Engineer: The target is a DUF1492 domain-containing protein from Ligilactobacillus saerimneri, possibly just one domain of it: MIPIDEKATIKKARQFLANDFQQFKALALSRYNMPSGMPSLVAVSGGAVDTVEKRQVAGVDAVAVVDAVRDTLGKMRPDNAKLIELKYINGVRVVDIACRIGYSERGTYKLINQALLEFGMLYGLIVWG

The starting design is a 63-residue minibinder: MDIKENIYELFWDNGLVKEAFEVLDLANSGMFDKLTPKEVREAFKKHKGDFDKVIKELMEKAQ

Here is the predicted structure of the unmutated complex.
Amino acid sequence: MIPIDEKATIKKARQFLANDFQQFKALALSRYNMPSGMPSLVAVSGGAVDTVEKRQVAGVDAVAVVDAVRDTLGKMRPDNAKLIELKYINGVRVVDIACRIGYSERGTYKLINQALLEFGMLYGLIVWG
Amino acid sequence: MDIKENIYELFWDNGLVKEAFEVLDLANSGMFDKLTPKEVREAFKKHKGDFDKVIKELMEKAQ
């Protein structure tokens, strides 16, 4: 049995959420800010295909990525999911998160690391030792 | 991005976990308030992650 490399998994999850996910989130929002993204266009004209092509980054559908992240958050422990949502979806600074949850800033970084580990394991970013 | 979070993550992600937490204390004292993420990354690369050399350069640069 190969153990999980927890530090590397946390790093990989952080890099994905801080960088790649932010790009996909922006592309997905761009679709909703344009009328051509309406559901009727998707159902009638095969617009889902057109929308997918316009939202792709390196062949990946931005909406599918955002949905997968939200699905992952739904599987996580509620407290861990809240930390990921606050930091990587809502952009709340760690110092402000610490204030909201009543922990020291140092303790909040540790809690966020545990949330990142769970996210990486459930989303499929595990690094094996 | 918050400079404190940036310098913490840089050290942490390069395996320097103890140093990442030490740099939070330094940042909370205001030592890095005038630095950019680019300056932090360049100092880290220049000194190959040597904590004392990186911090010394960042403190001097923040003056």

What is the site like?

Analyst: It is mostly helical and positively charged. The target presents Lys7, Lys11, Arg14, Lys87, Arg106 and the loop residue Arg93, along with Ile10, Val94, Glu105, Tyr109 and Asn113. All structures and outcomes here are computed, not measured.

Engineer: The first variant mutates the binder's glutamate 5 to asparagine, tyrosine 8 to aspartate and leucine 24 to phenylalanine. How does it fare?

Analyst: It ranks far worse than the start, with no reliable pose. In the binder's first helix, Glu5 forms a salt bridge with target Lys87, which neutral asparagine cannot. Binder Tyr8 and second-helix Leu24 originally rest against target Tyr109.

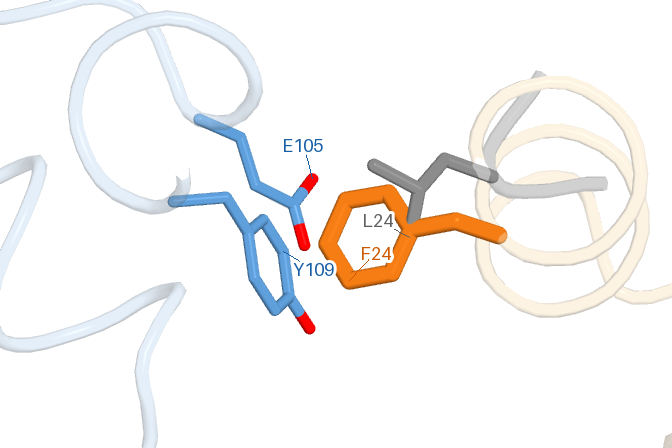
Leucine 24 to phenylalanine, overlaid on the earlier pose near Glu105 and Tyr109, with the old side chain gray, the new orange and target residues blue. These views use one predicted model apiece and draw its polar contacts as dashes; a bond that most other predictions lack is treated as absent in the text.

Engineer: What about glutamate 5 to phenylalanine, glutamate 9 to arginine and phenylalanine 21 to methionine?

Analyst: That comes out far behind, and its placement is uncertain. Binder Glu9 lies against target Arg14, so arginine may be repelled there, while position 5 loses its charge.

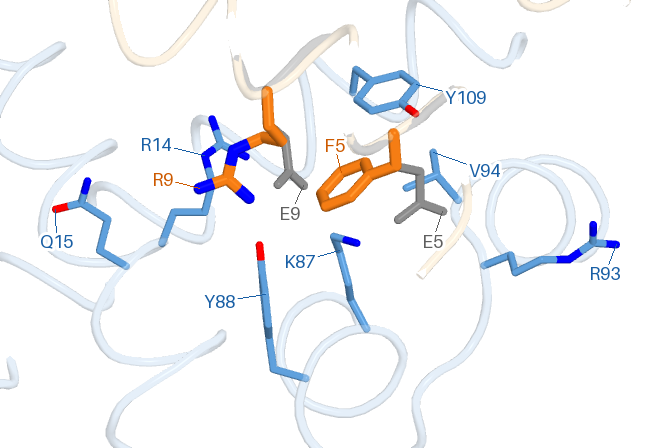
Glutamate 5 to phenylalanine and glutamate 9 to arginine, overlaid near target Arg14, Lys87 and Val94.

Engineer: And glutamate 5 to methionine, tryptophan 12 to glutamate and asparagine 28 to lysine?

Analyst: The set is predicted to be strongly deleterious. No dependable complex emerges, but it removes the binder's Trp12 ring from target Lys7, Ile10 and Asn113, and replaces Asn28, which hydrogen-bonds to target Glu105.

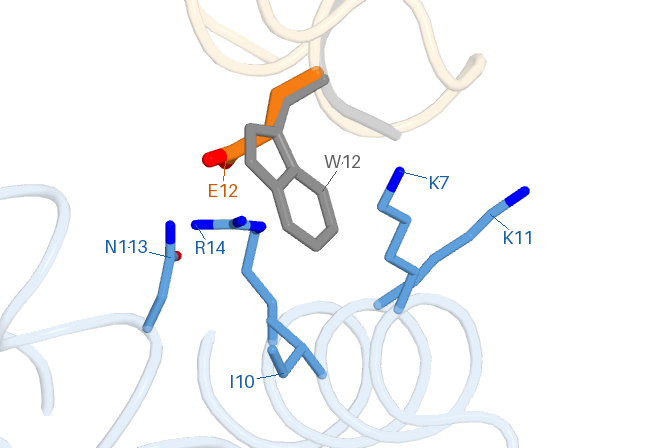
Tryptophan 12 to glutamate, overlaid near target Lys7, Ile10 and Asn113.

Engineer: Tyrosine 8 to proline, phenylalanine 21 to isoleucine and leucine 24 to phenylalanine?

Analyst: They rank far worse, without a trustworthy pose. Proline could distort the first helix, and it cannot make the hydrogen bond from binder Tyr8 to target Asn113.

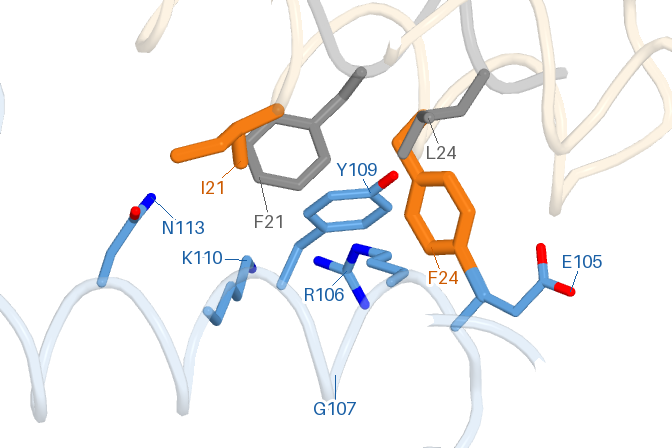
Phenylalanine 21 to isoleucine and leucine 24 to phenylalanine, near target Arg106, Tyr109 and Lys110.

Engineer: How about aspartate 2 to asparagine, lysine 4 to tyrosine and phenylalanine 21 to methionine?

Analyst: This variant falls far behind, with its docking unresolved. Tyrosine gives up binder Lys4's salt bridge to target Glu105, a possible cost. The binder's loop residue Asp2 only grazes target Arg93.

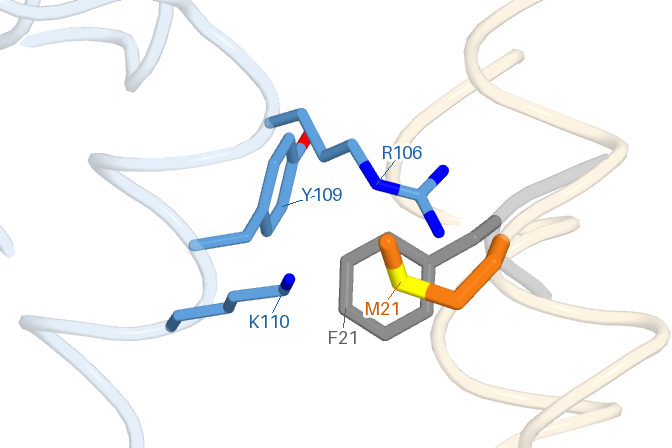
Phenylalanine 21 to methionine, overlaid near target Arg106 and Lys110.

Engineer: Glutamate 5 to leucine, glutamate 9 to glutamine and valine 17 to methionine?

Analyst: The prediction puts them far behind and settles on no pose. Stripping acids from beside target Lys87 and Arg14 probably weakens the attraction, and methionine lengthens the side chain facing target Lys7.

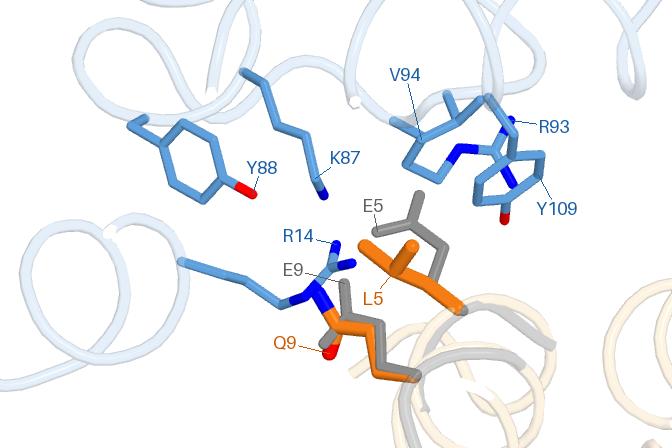
Glutamate 5 to leucine and glutamate 9 to glutamine, overlaid near target Arg14, Lys87 and Val94.

Engineer: What of glutamate 9 to proline, aspartate 13 to glutamate and phenylalanine 21 to histidine?

Analyst: They rank far worse, with no credible arrangement. Proline may disrupt the helix, and glutamate's extra length could upset binder Asp13's salt bridge with target Arg14.

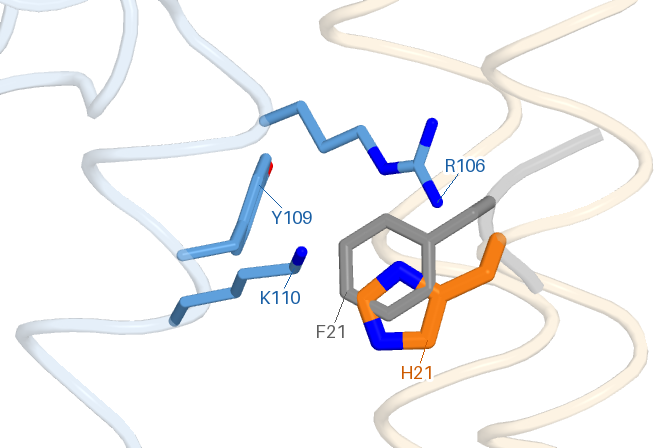
Phenylalanine 21 to histidine, near target Arg106, Tyr109 and Lys110.

Engineer: Glutamate 5 to lysine with asparagine 28 to phenylalanine?

Analyst: The pair is predicted to be highly deleterious. The pose is uncertain, but lysine would bring like charge toward target Lys87, and phenylalanine's ring cannot keep the hydrogen bond to target Glu105.

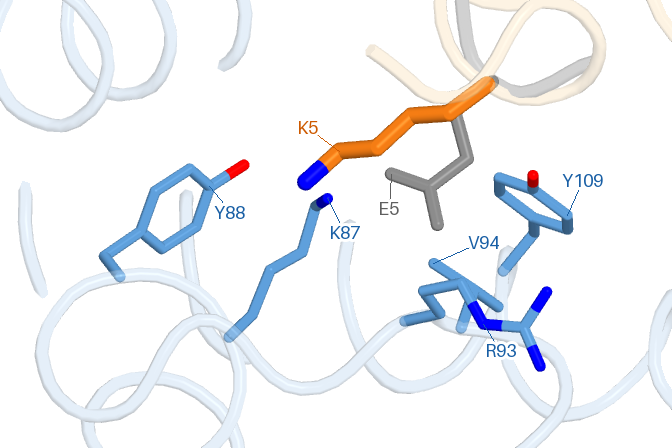
Glutamate 5 to lysine, overlaid near target Lys87, Arg93 and Val94.

Engineer: Glutamate 9 to proline with leucine 24 to isoleucine?

Analyst: That lands far behind, with no firm placement. Proline is again a suspect, though isoleucine's branching might also fit poorly against target Tyr109.

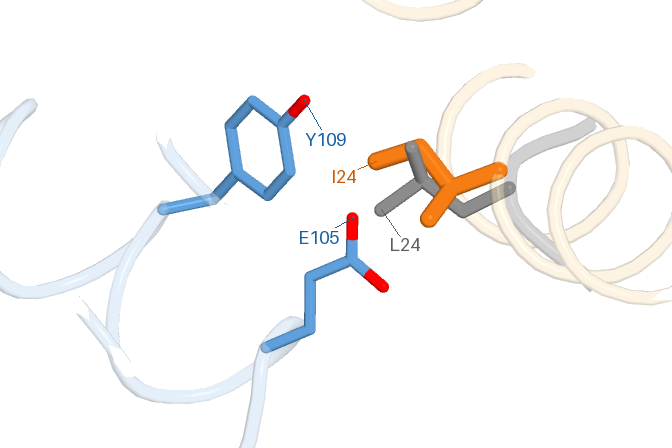
Leucine 24 to isoleucine, overlaid near target Glu105 and Tyr109.

Engineer: Asparagine 6 to phenylalanine, phenylalanine 21 to aspartate and lysine 61 to leucine?

Analyst: This comes out ahead and becomes the best design so far. In the second helix, binder Phe21 lay against target Arg106 and Lys110; Asp21 instead forms a salt bridge with Arg106. Binder Glu9 gains a hydrogen bond to target Tyr109, while Tyr8 loses its bond to target Asn113. Charge pairing is a plausible cause, but positions 6 and 61, though they make no steady target contact, could contribute.

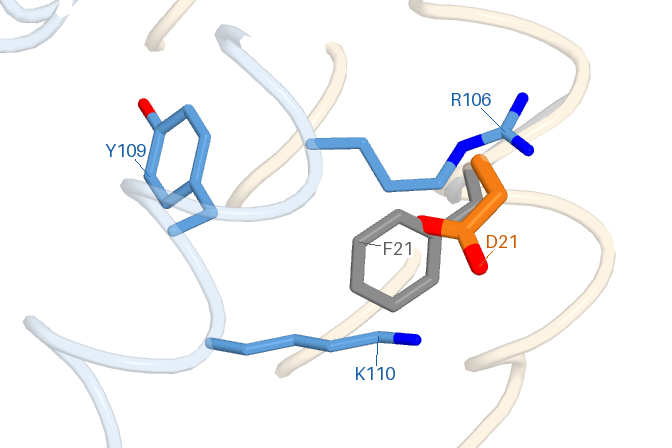
Phenylalanine 21 to aspartate, near target Arg106, Tyr109 and Lys110.

Engineer: On that design, glutamate 9 to asparagine and valine 17 to serine?

Analyst: They rank better, and both carry forward. Binder Asn9 hydrogen-bonds to target Arg14, giving up Glu9's links to target Lys87 and Tyr109. Ser17 only brushes target Lys7, where valine packed, and binder Leu24 regains packing on target Tyr109. These trades do not clearly explain the gain.

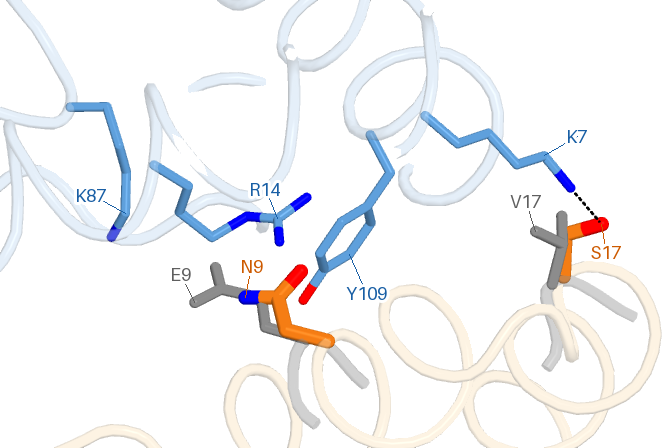
Glutamate 9 to asparagine and valine 17 to serine, near target Lys7, Arg14, Lys87 and Tyr109.

Engineer: Aspartate 2 to glutamate, tyrosine 8 to glutamine and asparagine 9 to isoleucine?

Analyst: These come out far behind the best design so far, lacking a reliable pose. Glutamine has no ring to lay against target Tyr109, and isoleucine cannot hydrogen-bond to target Arg14.

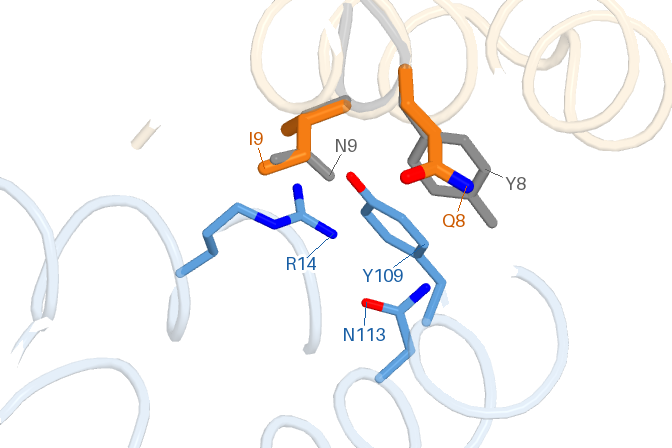
Asparagine 9 to isoleucine and tyrosine 8 to glutamine, overlaid near target Arg14, Tyr109 and Asn113.

Engineer: Glutamate 5 to aspartate and tyrosine 8 to phenylalanine?

Analyst: Conservative as they are, they rank far worse and leave the pose in doubt. Aspartate may be too short to reach both target Lys87 and the backbone of target Val94, as Glu5 does. The missing tyrosine hydroxyl could matter too.

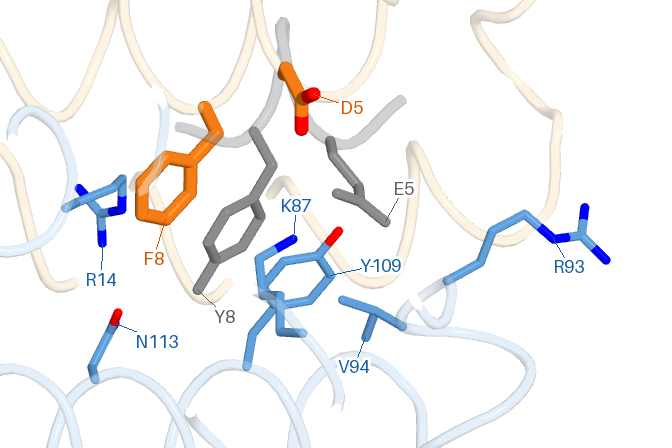
Glutamate 5 to aspartate and tyrosine 8 to phenylalanine, near target Lys87, Val94, Tyr109 and Asn113.

Engineer: Lysine 4 to proline and tyrosine 8 to histidine?

Analyst: Together they are predicted to be strongly deleterious, with no convincing complex. Proline forfeits the salt bridge to target Glu105, and histidine offers target Tyr109 a smaller, more polar ring.

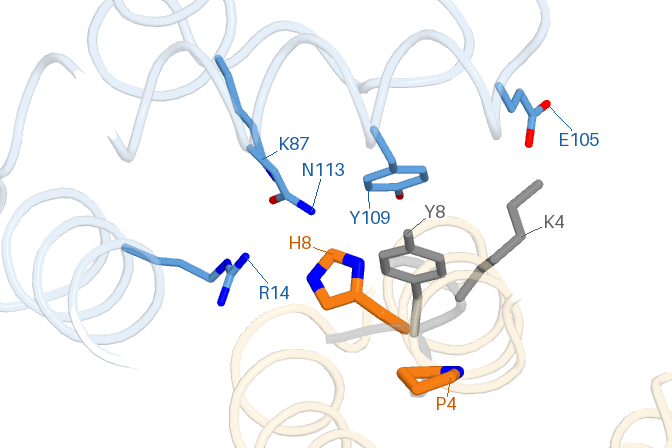
Tyrosine 8 to histidine and lysine 4 to proline, near target Glu105, Tyr109 and Asn113.

Engineer: Aspartate 13 to phenylalanine and leucine 24 to arginine?

Analyst: Those finish far behind, their docking unclear. Phenylalanine cannot pair with target Arg14's charge, and arginine puts a positive group where leucine nestles against target Glu105, Arg106 and Tyr109.

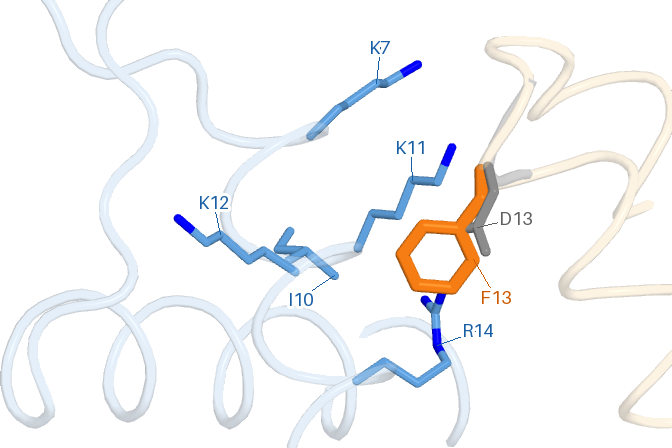
Aspartate 13 to phenylalanine, overlaid near target Lys11 and Arg14.

Engineer: Glutamate 5 to glutamine, tyrosine 8 to histidine and aspartate 25 to threonine?

Analyst: The variant ranks far worse, without a dependable pose. It removes the acids that pair with target Lys87 and Arg106 while shrinking the ring at position 8, so the cause cannot be separated.

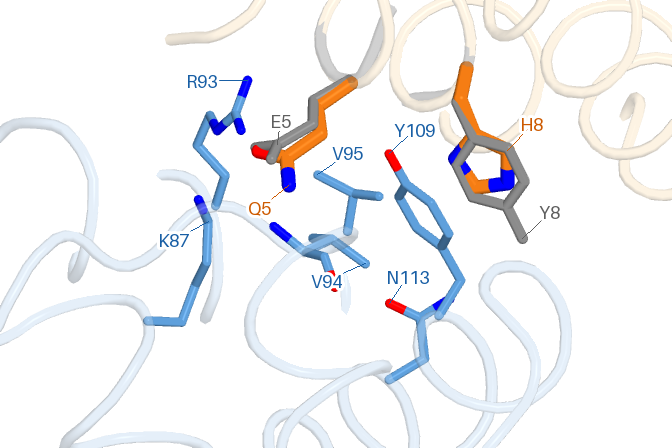
Glutamate 5 to glutamine and tyrosine 8 to histidine, overlaid near target Lys87, Val94 and Tyr109.

Engineer: Asparagine 9 to glutamate, tryptophan 12 to tyrosine and asparagine 28 to serine?

Analyst: The combination is predicted to be beneficial and becomes the best design so far. Binder Glu9 recovers its salt bridge to target Lys87 and hydrogen bond to target Tyr109. Tyr12 keeps tryptophan's packing on target Lys7 and Asn113 but loses Ile10, and Ser28 drops a marginal contact with target Glu105. Binder Tyr8 bonds to target Asn113 again. The richer polar network may help, though Glu9 was absent from the previous improvement and cannot take sole credit.

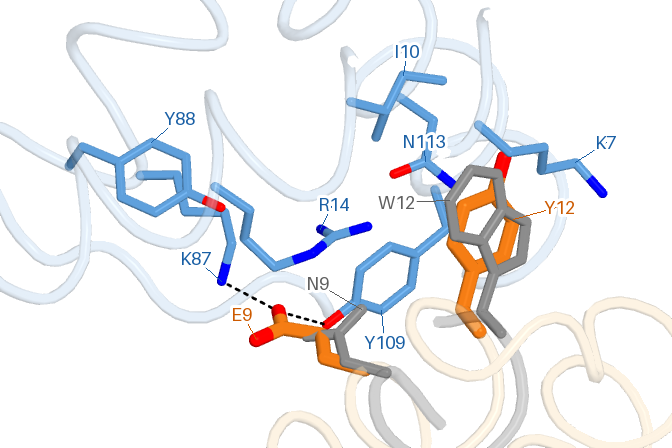
Tryptophan 12 to tyrosine and asparagine 9 to glutamate, near target Lys7, Lys87, Tyr109 and Asn113.

Engineer: From there, aspartate 2 to asparagine, lysine 4 to tyrosine and aspartate 21 to glutamate?

Analyst: That comes out far behind, with no secure placement. It removes charges facing target Arg93 and Glu105, and lengthens the acid paired with target Arg106. The first two mutations also appeared together in an earlier variant that fell behind, so glutamate need not be responsible.

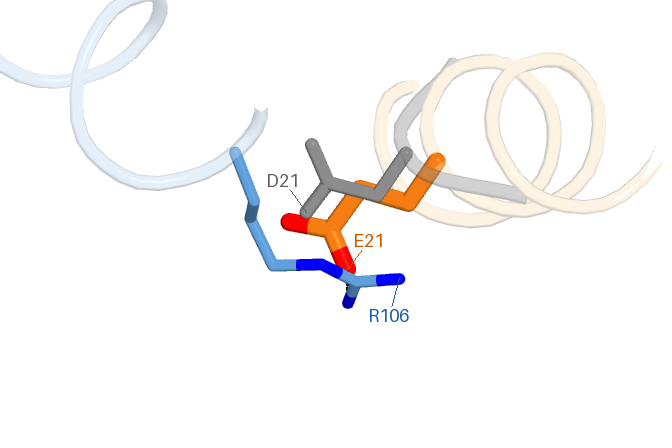
Aspartate 21 to glutamate, near target Arg106.

Engineer: Which design is best overall?

Analyst: It keeps Phe6, Tyr12, Ser17, Asp21, Ser28 and Leu61 as its changes from the start, ranks far better than that design, and has a confidently predicted interface: MDIKEFIYELFYDNGLSKEADEVLDLASSGMFDKLTPKEVREAFKKHKGDFDKVIKELMELAQ

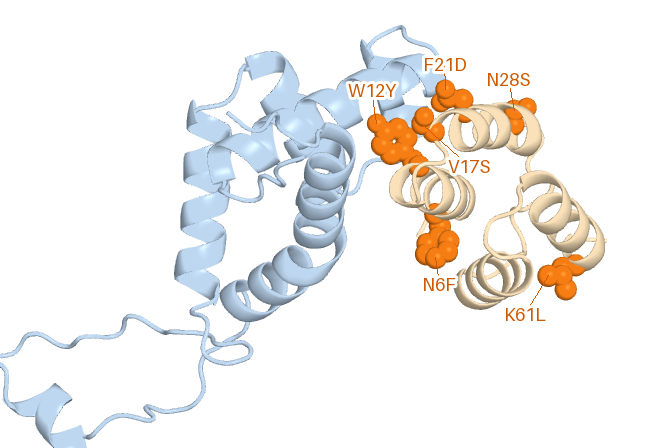
The final complex, with the target pale blue, the binder pale orange and side chains that differ from the start as orange spheres.

Engineer: What does this target want from a binder?

Analyst: The predictions favor acids facing its positive residues: binder Glu5 and Glu9 at target Lys87, Asp13 at target Arg14, and Asp21 at target Arg106, with Asp2 beside target Arg93. Binder Lys4 complements target Glu105. They also favor binder Tyr8 and Leu24 against target Tyr109, an aromatic ring at position 12 against target Lys7 and Asn113, and a small residue at 17, where serine hydrogen-bonds to that lysine in the final model.

Position 9 also accepts asparagine, and position 28 needs no contact. The predictions disfavor prolines in the first helix, positive charges replacing its acids, and even conservative changes to binder Glu5 and Tyr8. Because mutations always came in groups, each of these preferences is an inference.